Mutating an antibody against a Rhizobium monooxygenase

The target is an antibiotic biosynthesis monooxygenase protein from Rhizobium, and the binder is an antibody Fv with a heavy and a light chain.

The target sequence, which may be one domain of the protein: MHLIQLFIPAAPQATIDIGDIIATIQREMTERHGGVTAYLNSPAKGLWSNDEGTEEDTVIVIEVMVGSLDRAWWRQYRRELERLLGQDELLVRALPVETL

The starting antibody: VH: QVQLVQSGAEVKKPGASVKVSCKASGYTLTSPAAHWVRQAPGQGLEWMGTIWLLVGETNYAQKFQGRVSMTRDTSTSTVYMELSSLRYEDTAVYYCAREPEIDDDDDDDYSGDYLEYWGQGTLVTVSS VL: QSVLTQPASVSGSPGQSITISCTGTSSYNIENNYISWYQQHPGKAPKLMIYEDSKRASGVSSRFSGSKSGNTASLTISGLQAEDEADYYCFSILTVTDSVFGGGTKLTVL

Here is the predicted structure of the unmutated complex.
Amino acid sequence: MHLIQLFIPAAPQATIDIGDIIATIQREMTERHGGVTAYLNSPAKGLWSNDEGTEEDTVIVIEVMVGSLDRAWWRQYRRELERLLGQDELLVRALPVETL
Amino acid sequence: QVQLVQSGAEVKKPGASVKVSCKASGYTLTSPAAHWVRQAPGQGLEWMGTIWLLVGETNYAQKFQGRVSMTRDTSTSTVYMELSSLRYEDTAVYYCAREPEIDDDDDDDYSGDYLEYWGQGTLVTVSS
Amino acid sequence: QSVLTQPASVSGSPGQSITISCTGTSSYNIENNYISWYQQHPGKAPKLMIYEDSKRASGVSSRFSGSKSGNTASLTISGLQAEDEADYYCFSILTVTDSVFGGGTKLTVL
């Protein structure tokens, strides 16, 4: 069993409303995982380095519990989100977990 | 081998709608996006929009905003484009195109900003 | 017209080299965006020739090469042959919501 963490910028460059994209993620996770629980965490602050110095972003963390880790599926989902949000790299982590 | 097969030619009256399908055979779930591109007789290629296959979101060219709707059915590996309020100038061949498959190999830093697979095209004629 | 400008036509004799340009605008600068090139024969679907500015698609002759310098991308066809006579389009995803084809270039082989 794995905990998936998606780190979503709160103010992306894209013309899409971030609230719409979050709702879409929740719908897709429910459909694919058949009622898995999704957590929407409070926004976090991230610091990023680039050629112009350090950037500061507010980050929304979305958590999904999955029974098995389909790495190819999550790789594609991450790339679609990167393209949709205009992000060069979107952080997605998978942590092995045990439910009690 | 990926093959994109589109629905057949259609004749429509002004004011009607048309829905074109594009079914991928074999292998489609690792391609992030499908695009719709049209070509009026004697004219160039015109990008209409993108649908993101797993996320399900769409991006439409401003020209078509409000008249175009793109959907997908992941269970049948099919994407759809519907164009409403048809006009004579909507007479064109409509192509679906797909981005390259996502490579499992991490040697490729980026493998998406191009249209590797193309459907055969669907002629839509708007005539009274 | 398109924000990616291509010459309407180019011509060359068999065996010569020709170059087709694709230039963005100040508002739609392509320097930091990948360009791909497509060949289209009459009545056929477009075919990918070059991607990521300079990479050849599978099965494409080494006579085709792509490059980009600043706001201009170029497709070069060396050793021109009769079957190279076609329309050629550049394409770029300029923003997350904005993709565009160039206006197209008709290549005539004399």

The site is mostly helical. One stretch of the target presents W73, R75, Q76, Y77, R79, E80, L81, R83 and L84, and another adds I21, T24, E28 and R32. Antibody residues are always marked heavy or light, and are numbered sequentially along each chain.

Every structure and outcome here comes from prediction, and none has been measured. Each variant is made from the parent sequence, meaning the best design so far, and is compared with it.

Problem. How does the starting antibody fare with heavy E99L and heavy Y110I, both in CDR-H3?

Solution. The variant ranks lower and is set aside. Heavy E99 forms a salt bridge with target R83, which the uncharged leucine only grazes. Heavy Y110 also brushes that arginine, and isoleucine keeps no steady contact. The lost charge pair is a plausible cause, although the two mutations are not separated.

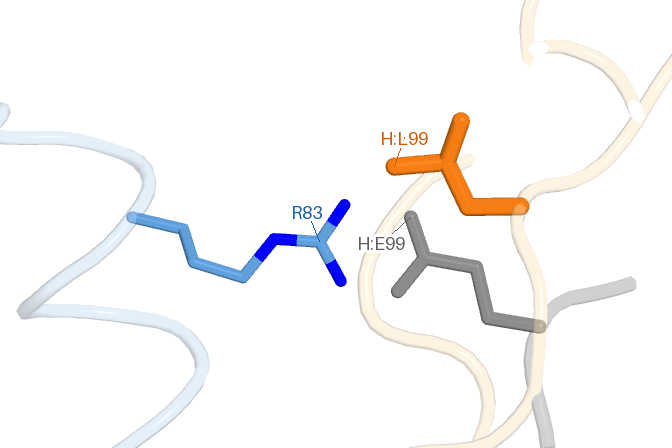
Heavy E99L beside target R83, with the old side chain gray, the new one orange and target residues blue. In every panel, a dashed line is a polar contact in that particular model; the discussion ignores those that don't recur across predictions.

Problem. What follows from heavy P32L in CDR-H1 together with heavy L53M in CDR-H2?

Solution. This variant comes out ahead in the prediction and becomes the parent sequence. Heavy P32 rests against target E80 alone, whereas leucine reaches target Q76, R79, E80 and R83. These polar residues have carbon stems that can shelter a hydrophobic side chain. Heavy 53 keeps its backbone hydrogen bond to target E80, and heavy T30 gains a hydrogen bond to target Q76. The wider packing may explain the gain, but either mutation could contribute.

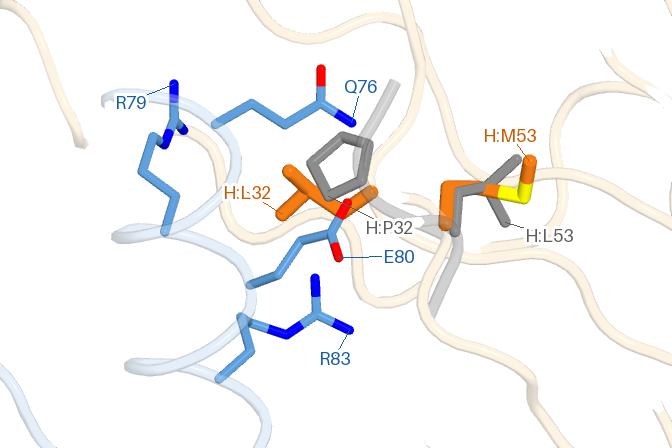
Heavy P32L and L53M with target Q76, R79, E80 and R83.

Problem. Where do heavy Y110G and heavy D113V, in CDR-H3, leave the design?

Solution. It ranks about level, and the parent sequence stays. Valine gives up the salt bridge from heavy D113 to target R83, and glycine loses the faint contact of heavy Y110 with target R79. Neither interaction seems essential here.

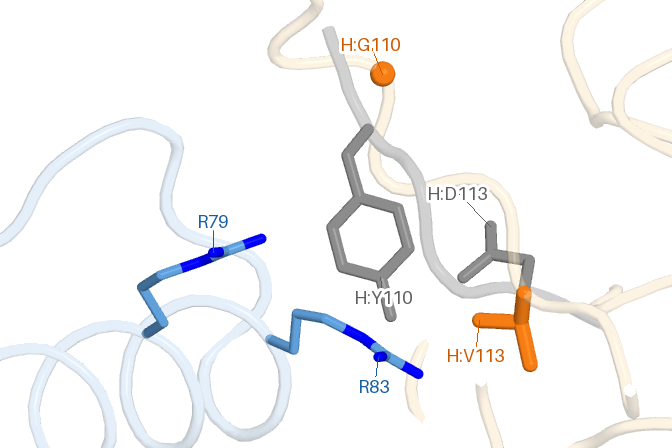
Heavy D113V and Y110G with target R79 and R83.

Problem. What happens when CDR-H3 takes heavy D103I and heavy S111F?

Solution. The ranking hardly moves, so neither is kept. Heavy 103 loses a marginal contact with target R79, while heavy 111 goes from brushing target R83 to making a backbone hydrogen bond with it. Heavy L29 settles against target W73 and Q76, and heavy T30 now bonds to that glutamine through the backbone. The added contacts bring no clear predicted benefit.

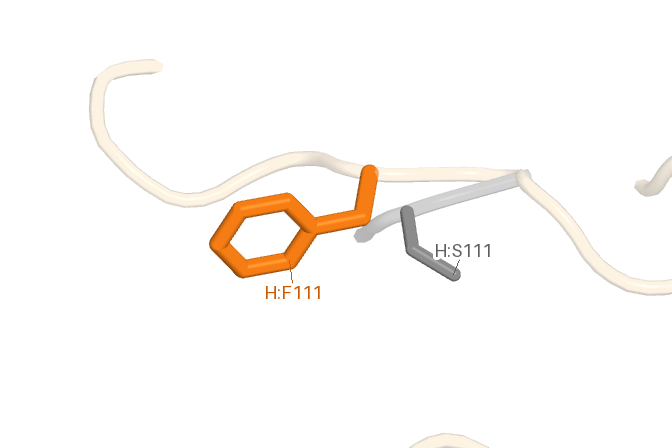
Heavy S111F, with no target residue near enough to be drawn.

Problem. What does heavy Y110N do alone?

Solution. The prediction is roughly a tie, and the parent sequence stands. Asparagine drops the tyrosine's slight contact with target R79, and the hydrogen bond from heavy T30 to target Q76 disappears. The aromatic ring appears to contribute little.

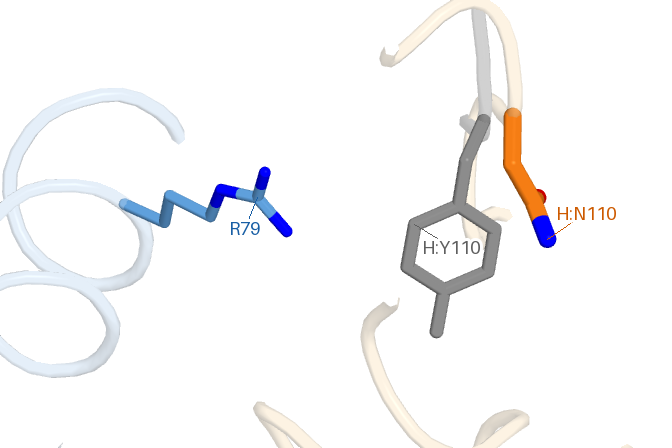
Heavy Y110N beside target R79.

Problem. How does a variant with heavy L32F in CDR-H1 and heavy L54K in CDR-H2 compare?

Solution. It falls far behind in the prediction and is discarded. In the parent sequence, heavy L32 lies across target Q76, R79, E80 and R83. Heavy L54 nestles among target W73, Q76, Y77 and E80, with a backbone hydrogen bond to the last. The variant cannot be placed reliably on the target, so its contacts are unknown. Phenylalanine may crowd the helix, or lysine may bury a charge where leucine fits comfortably.

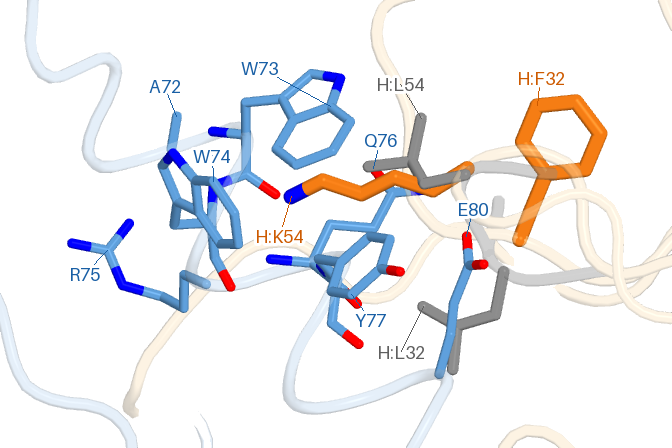
Heavy L54K and L32F laid onto the earlier design's pose, near target residues including W73, Q76, Y77 and E80.

Problem. What if heavy L32I is combined with heavy M53L, which restores the starting leucine?

Solution. The pair ranks far lower and is dropped. No trustworthy pose emerges to show what becomes of the broad packing of heavy L32 or the backbone bond from heavy M53 to target E80. Isoleucine branches closer to the backbone than leucine and may fit differently, but this variant cannot apportion the loss.

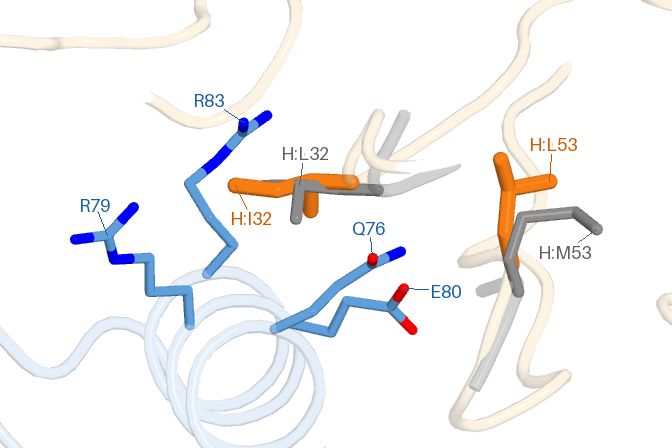
Heavy L32I and M53L with target Q76, R79, E80 and R83.

Problem. How does heavy M53L fare alongside another CDR-H2 mutation, heavy E57I?

Solution. The variant comes out behind, leaving the parent sequence in place. Heavy E57 touches target I21 and L84 and hydrogen bonds to target T24, while isoleucine packs against all three without the bond. Heavy V55 gains packing against target E80, but heavy 53 loses its backbone bond to that residue, and heavy T30 its bond to target Q76. Either mutation could be responsible.

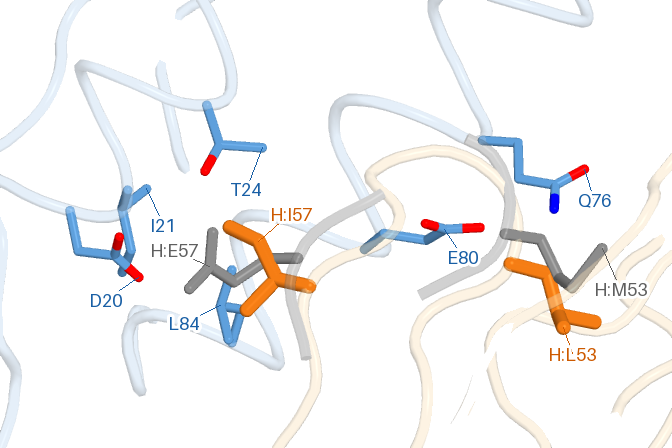
Heavy E57I and M53L with target D20, I21, T24, Q76, E80 and L84.

Problem. What is the effect of heavy E57V by itself?

Solution. It ranks higher and joins the parent sequence. Valine trades the glutamate's hydrogen bond to target T24 for packing there, and keeps the contacts with target I21 and L84. Heavy V55 also gains packing against target E80. This largely nonpolar patch probably suits a small hydrophobic group better than a charge. Isoleucine reaches the same residues, so the previous result may reflect its extra bulk or the accompanying heavy M53L.

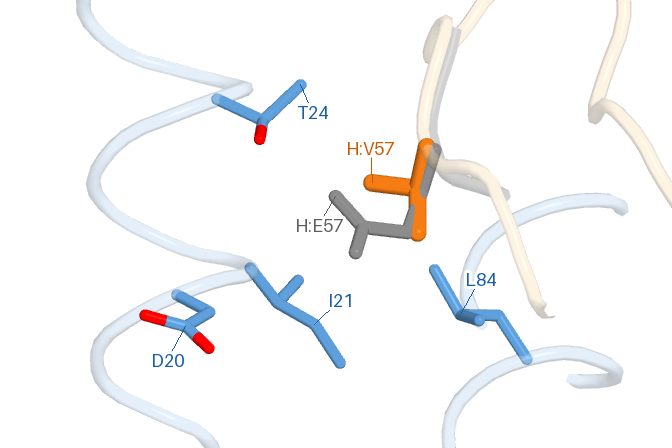
Heavy E57V with target D20, I21, T24 and L84.

Problem. What comes of lengthening an acidic CDR-H3 side chain through heavy D104E?

Solution. The rank is essentially unchanged, and the mutation is not retained. Aspartate only skims target R75 in this parent sequence, and glutamate finds no lasting partner despite its longer reach.

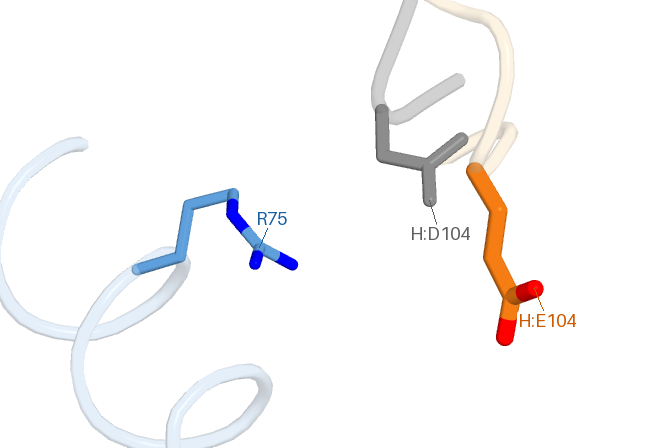
Heavy D104E beside target R75.

Problem. How does the design respond to heavy V55W in CDR-H2?

Solution. It ranks far lower, so valine stays. Heavy V55 sits against target Y77, E80 and L81 and makes a backbone hydrogen bond to the glutamate. With tryptophan, the modelled complex is too uncertain to read. The likely explanation is that the double ring is too large for the space valine fills.

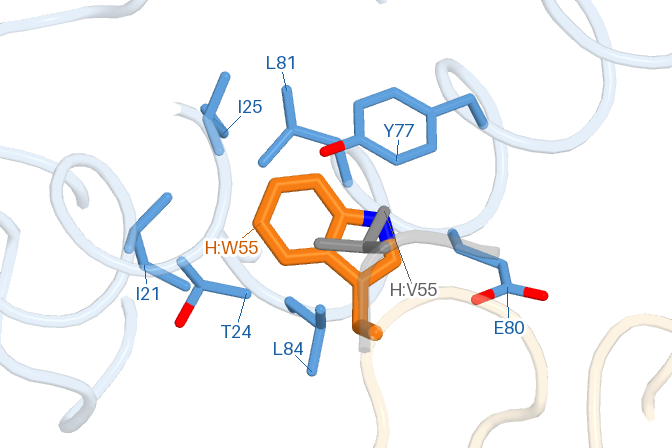
Heavy V55W with target I21, T24, I25, Y77, E80, L81 and L84.

Problem. Where does heavy L32I rank when paired with heavy D107N in CDR-H3?

Solution. It ranks lower, and neither mutation carries forward. Heavy L32 covers target Q76, R79 and E80 in the current parent sequence, while isoleucine meets target E80 and R83. Heavy M53 also loses its backbone bond to target E80. Heavy 107 only grazes target R79 in either form, which points tentatively to the isoleucine.

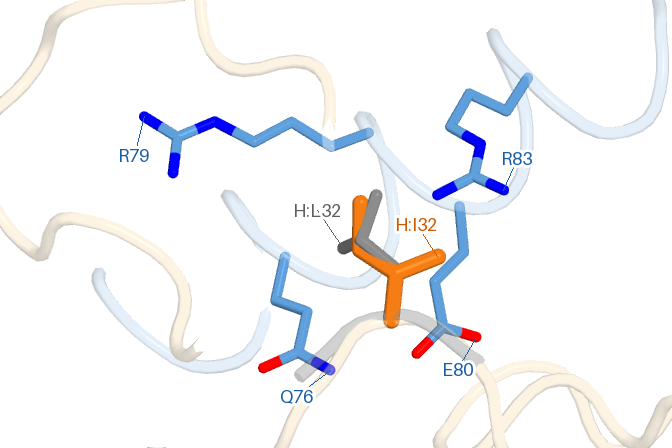
Heavy L32I, from the paired variant, with target Q76, R79, E80 and R83.

Problem. And what does heavy L32I do alone?

Solution. This variant also comes out behind, and leucine remains. Isoleucine holds on to target E80 but loses target Q76 and R79. The mutation is therefore enough to lower the rank. Since the two side chains are isomers, shape is the probable reason, with leucine spreading farther along the helix.

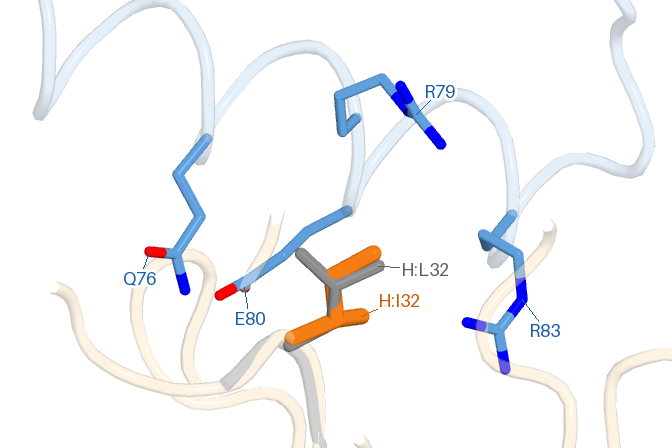
Heavy L32I alone with target Q76, R79, E80 and R83.

Problem. What results from placing two aromatic residues in CDR-H3, through heavy I102F and heavy G112Y?

Solution. The prediction puts this variant ahead, and both mutations enter the parent sequence. Heavy I102 contacts only target Q76, whereas phenylalanine spans target R75, Q76 and R79, and a flat ring can lie well against arginine. Heavy 112 scarcely meets target R83 before or after. Heavy D104 gains packing against target R75 and heavy Y110 a backbone bond to target R79, while heavy S111 loses one to target R83. The contacts suggest phenylalanine matters more, though tyrosine could help by reshaping the loop.

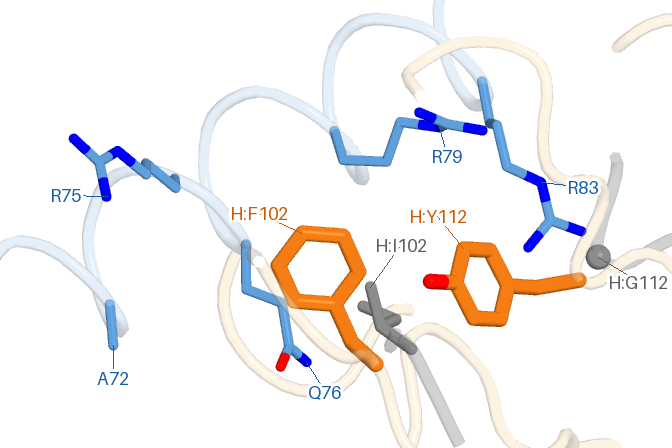
Heavy I102F and G112Y with target A72, R75, Q76, R79 and R83.

Problem. How do heavy L54W and heavy Y110Q fare together?

Solution. They come out far behind and are not kept. Tryptophan retains the leucine's packing against target W73, Q76, Y77 and E80 and its backbone bond to the glutamate, but loses another to target R32. Glutamine loses the backbone bond from heavy 110 to target R79. Heavy V55 gains contact with target L84, and heavy T74 a hydrogen bond to target W73. However, heavy S31 no longer bonds to target Q76, and heavy L32 leaves target Q76 and R79. The larger ring may be pushing CDR-H1 off the helix, though its effect is not isolated.

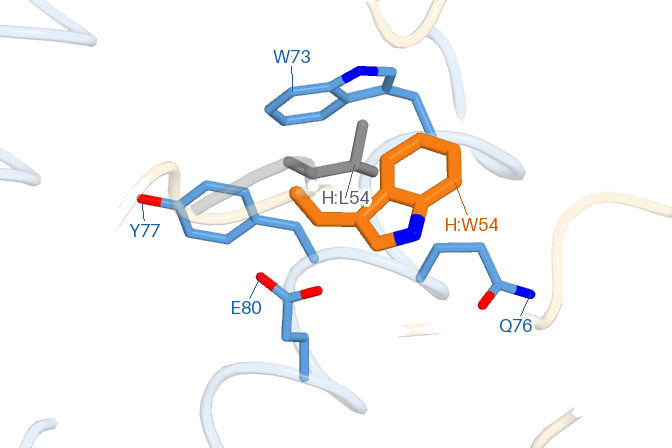
Heavy L54W with target W73, Q76, Y77 and E80.

Problem. What does a negative charge do when introduced by heavy Y110D?

Solution. The variant runs about even with the parent sequence, which is retained. Aspartate preserves the backbone hydrogen bond to target R79, and heavy Y112 gains one to target R83. A backbone bond need not depend on a particular side chain, which may explain the tolerance.

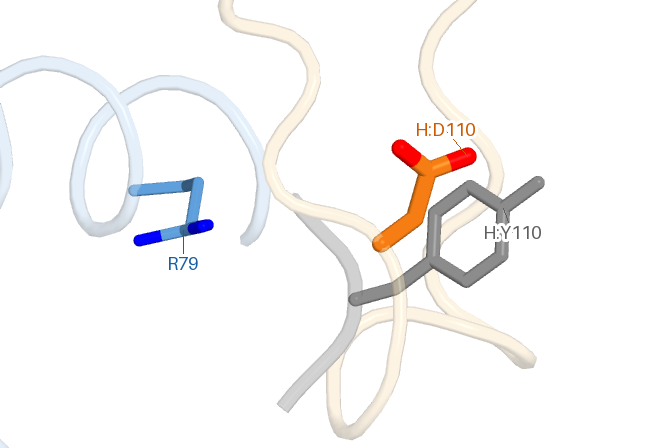
Heavy Y110D beside target R79.

The best design overall carries heavy P32L, L53M, E57V, I102F and G112Y. It ranks far higher than the start, and its interface is predicted with confidence.

Its sequence: VH: QVQLVQSGAEVKKPGASVKVSCKASGYTLTSLAAHWVRQAPGQGLEWMGTIWMLVGVTNYAQKFQGRVSMTRDTSTSTVYMELSSLRYEDTAVYYCAREPEFDDDDDDDYSYDYLEYWGQGTLVTVSS VL: QSVLTQPASVSGSPGQSITISCTGTSSYNIENNYISWYQQHPGKAPKLMIYEDSKRASGVSSRFSGSKSGNTASLTISGLQAEDEADYYCFSILTVTDSVFGGGTKLTVL

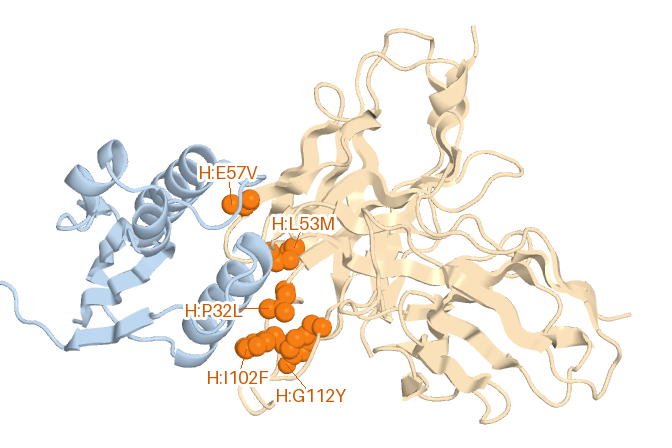
The final complex, with the target pale blue, the antibody pale orange and side chains that differ from the start as orange spheres.

Against this target, the predictions favor closely fitted hydrophobic side chains along the helix bearing target Q76 and E80. These are leucine at heavy 32 and 54 and valine at heavy 55, supported by backbone hydrogen bonds from heavy 53 through 55 to target E80. They also favor valine at heavy 57, facing target I21, T24 and L84. Heavy M53, F102 and Y112 belong to the preferred design, with the phenylalanine against target R75 and R79, although each arrives as part of a pair.

Around this core, the model shows salt bridges from heavy E99 and D113 to target R83, heavy D104 to target R75 and heavy R72 to target E28. The acid at heavy 99 looks worth keeping, while heavy 110 and 113 appear more forgiving. The predictions argue against isoleucine at heavy 32 and tryptophan at heavy 55. On the weaker evidence of paired mutations, they also discourage phenylalanine at heavy 32, a return to leucine at heavy 53, and lysine or tryptophan at heavy 54.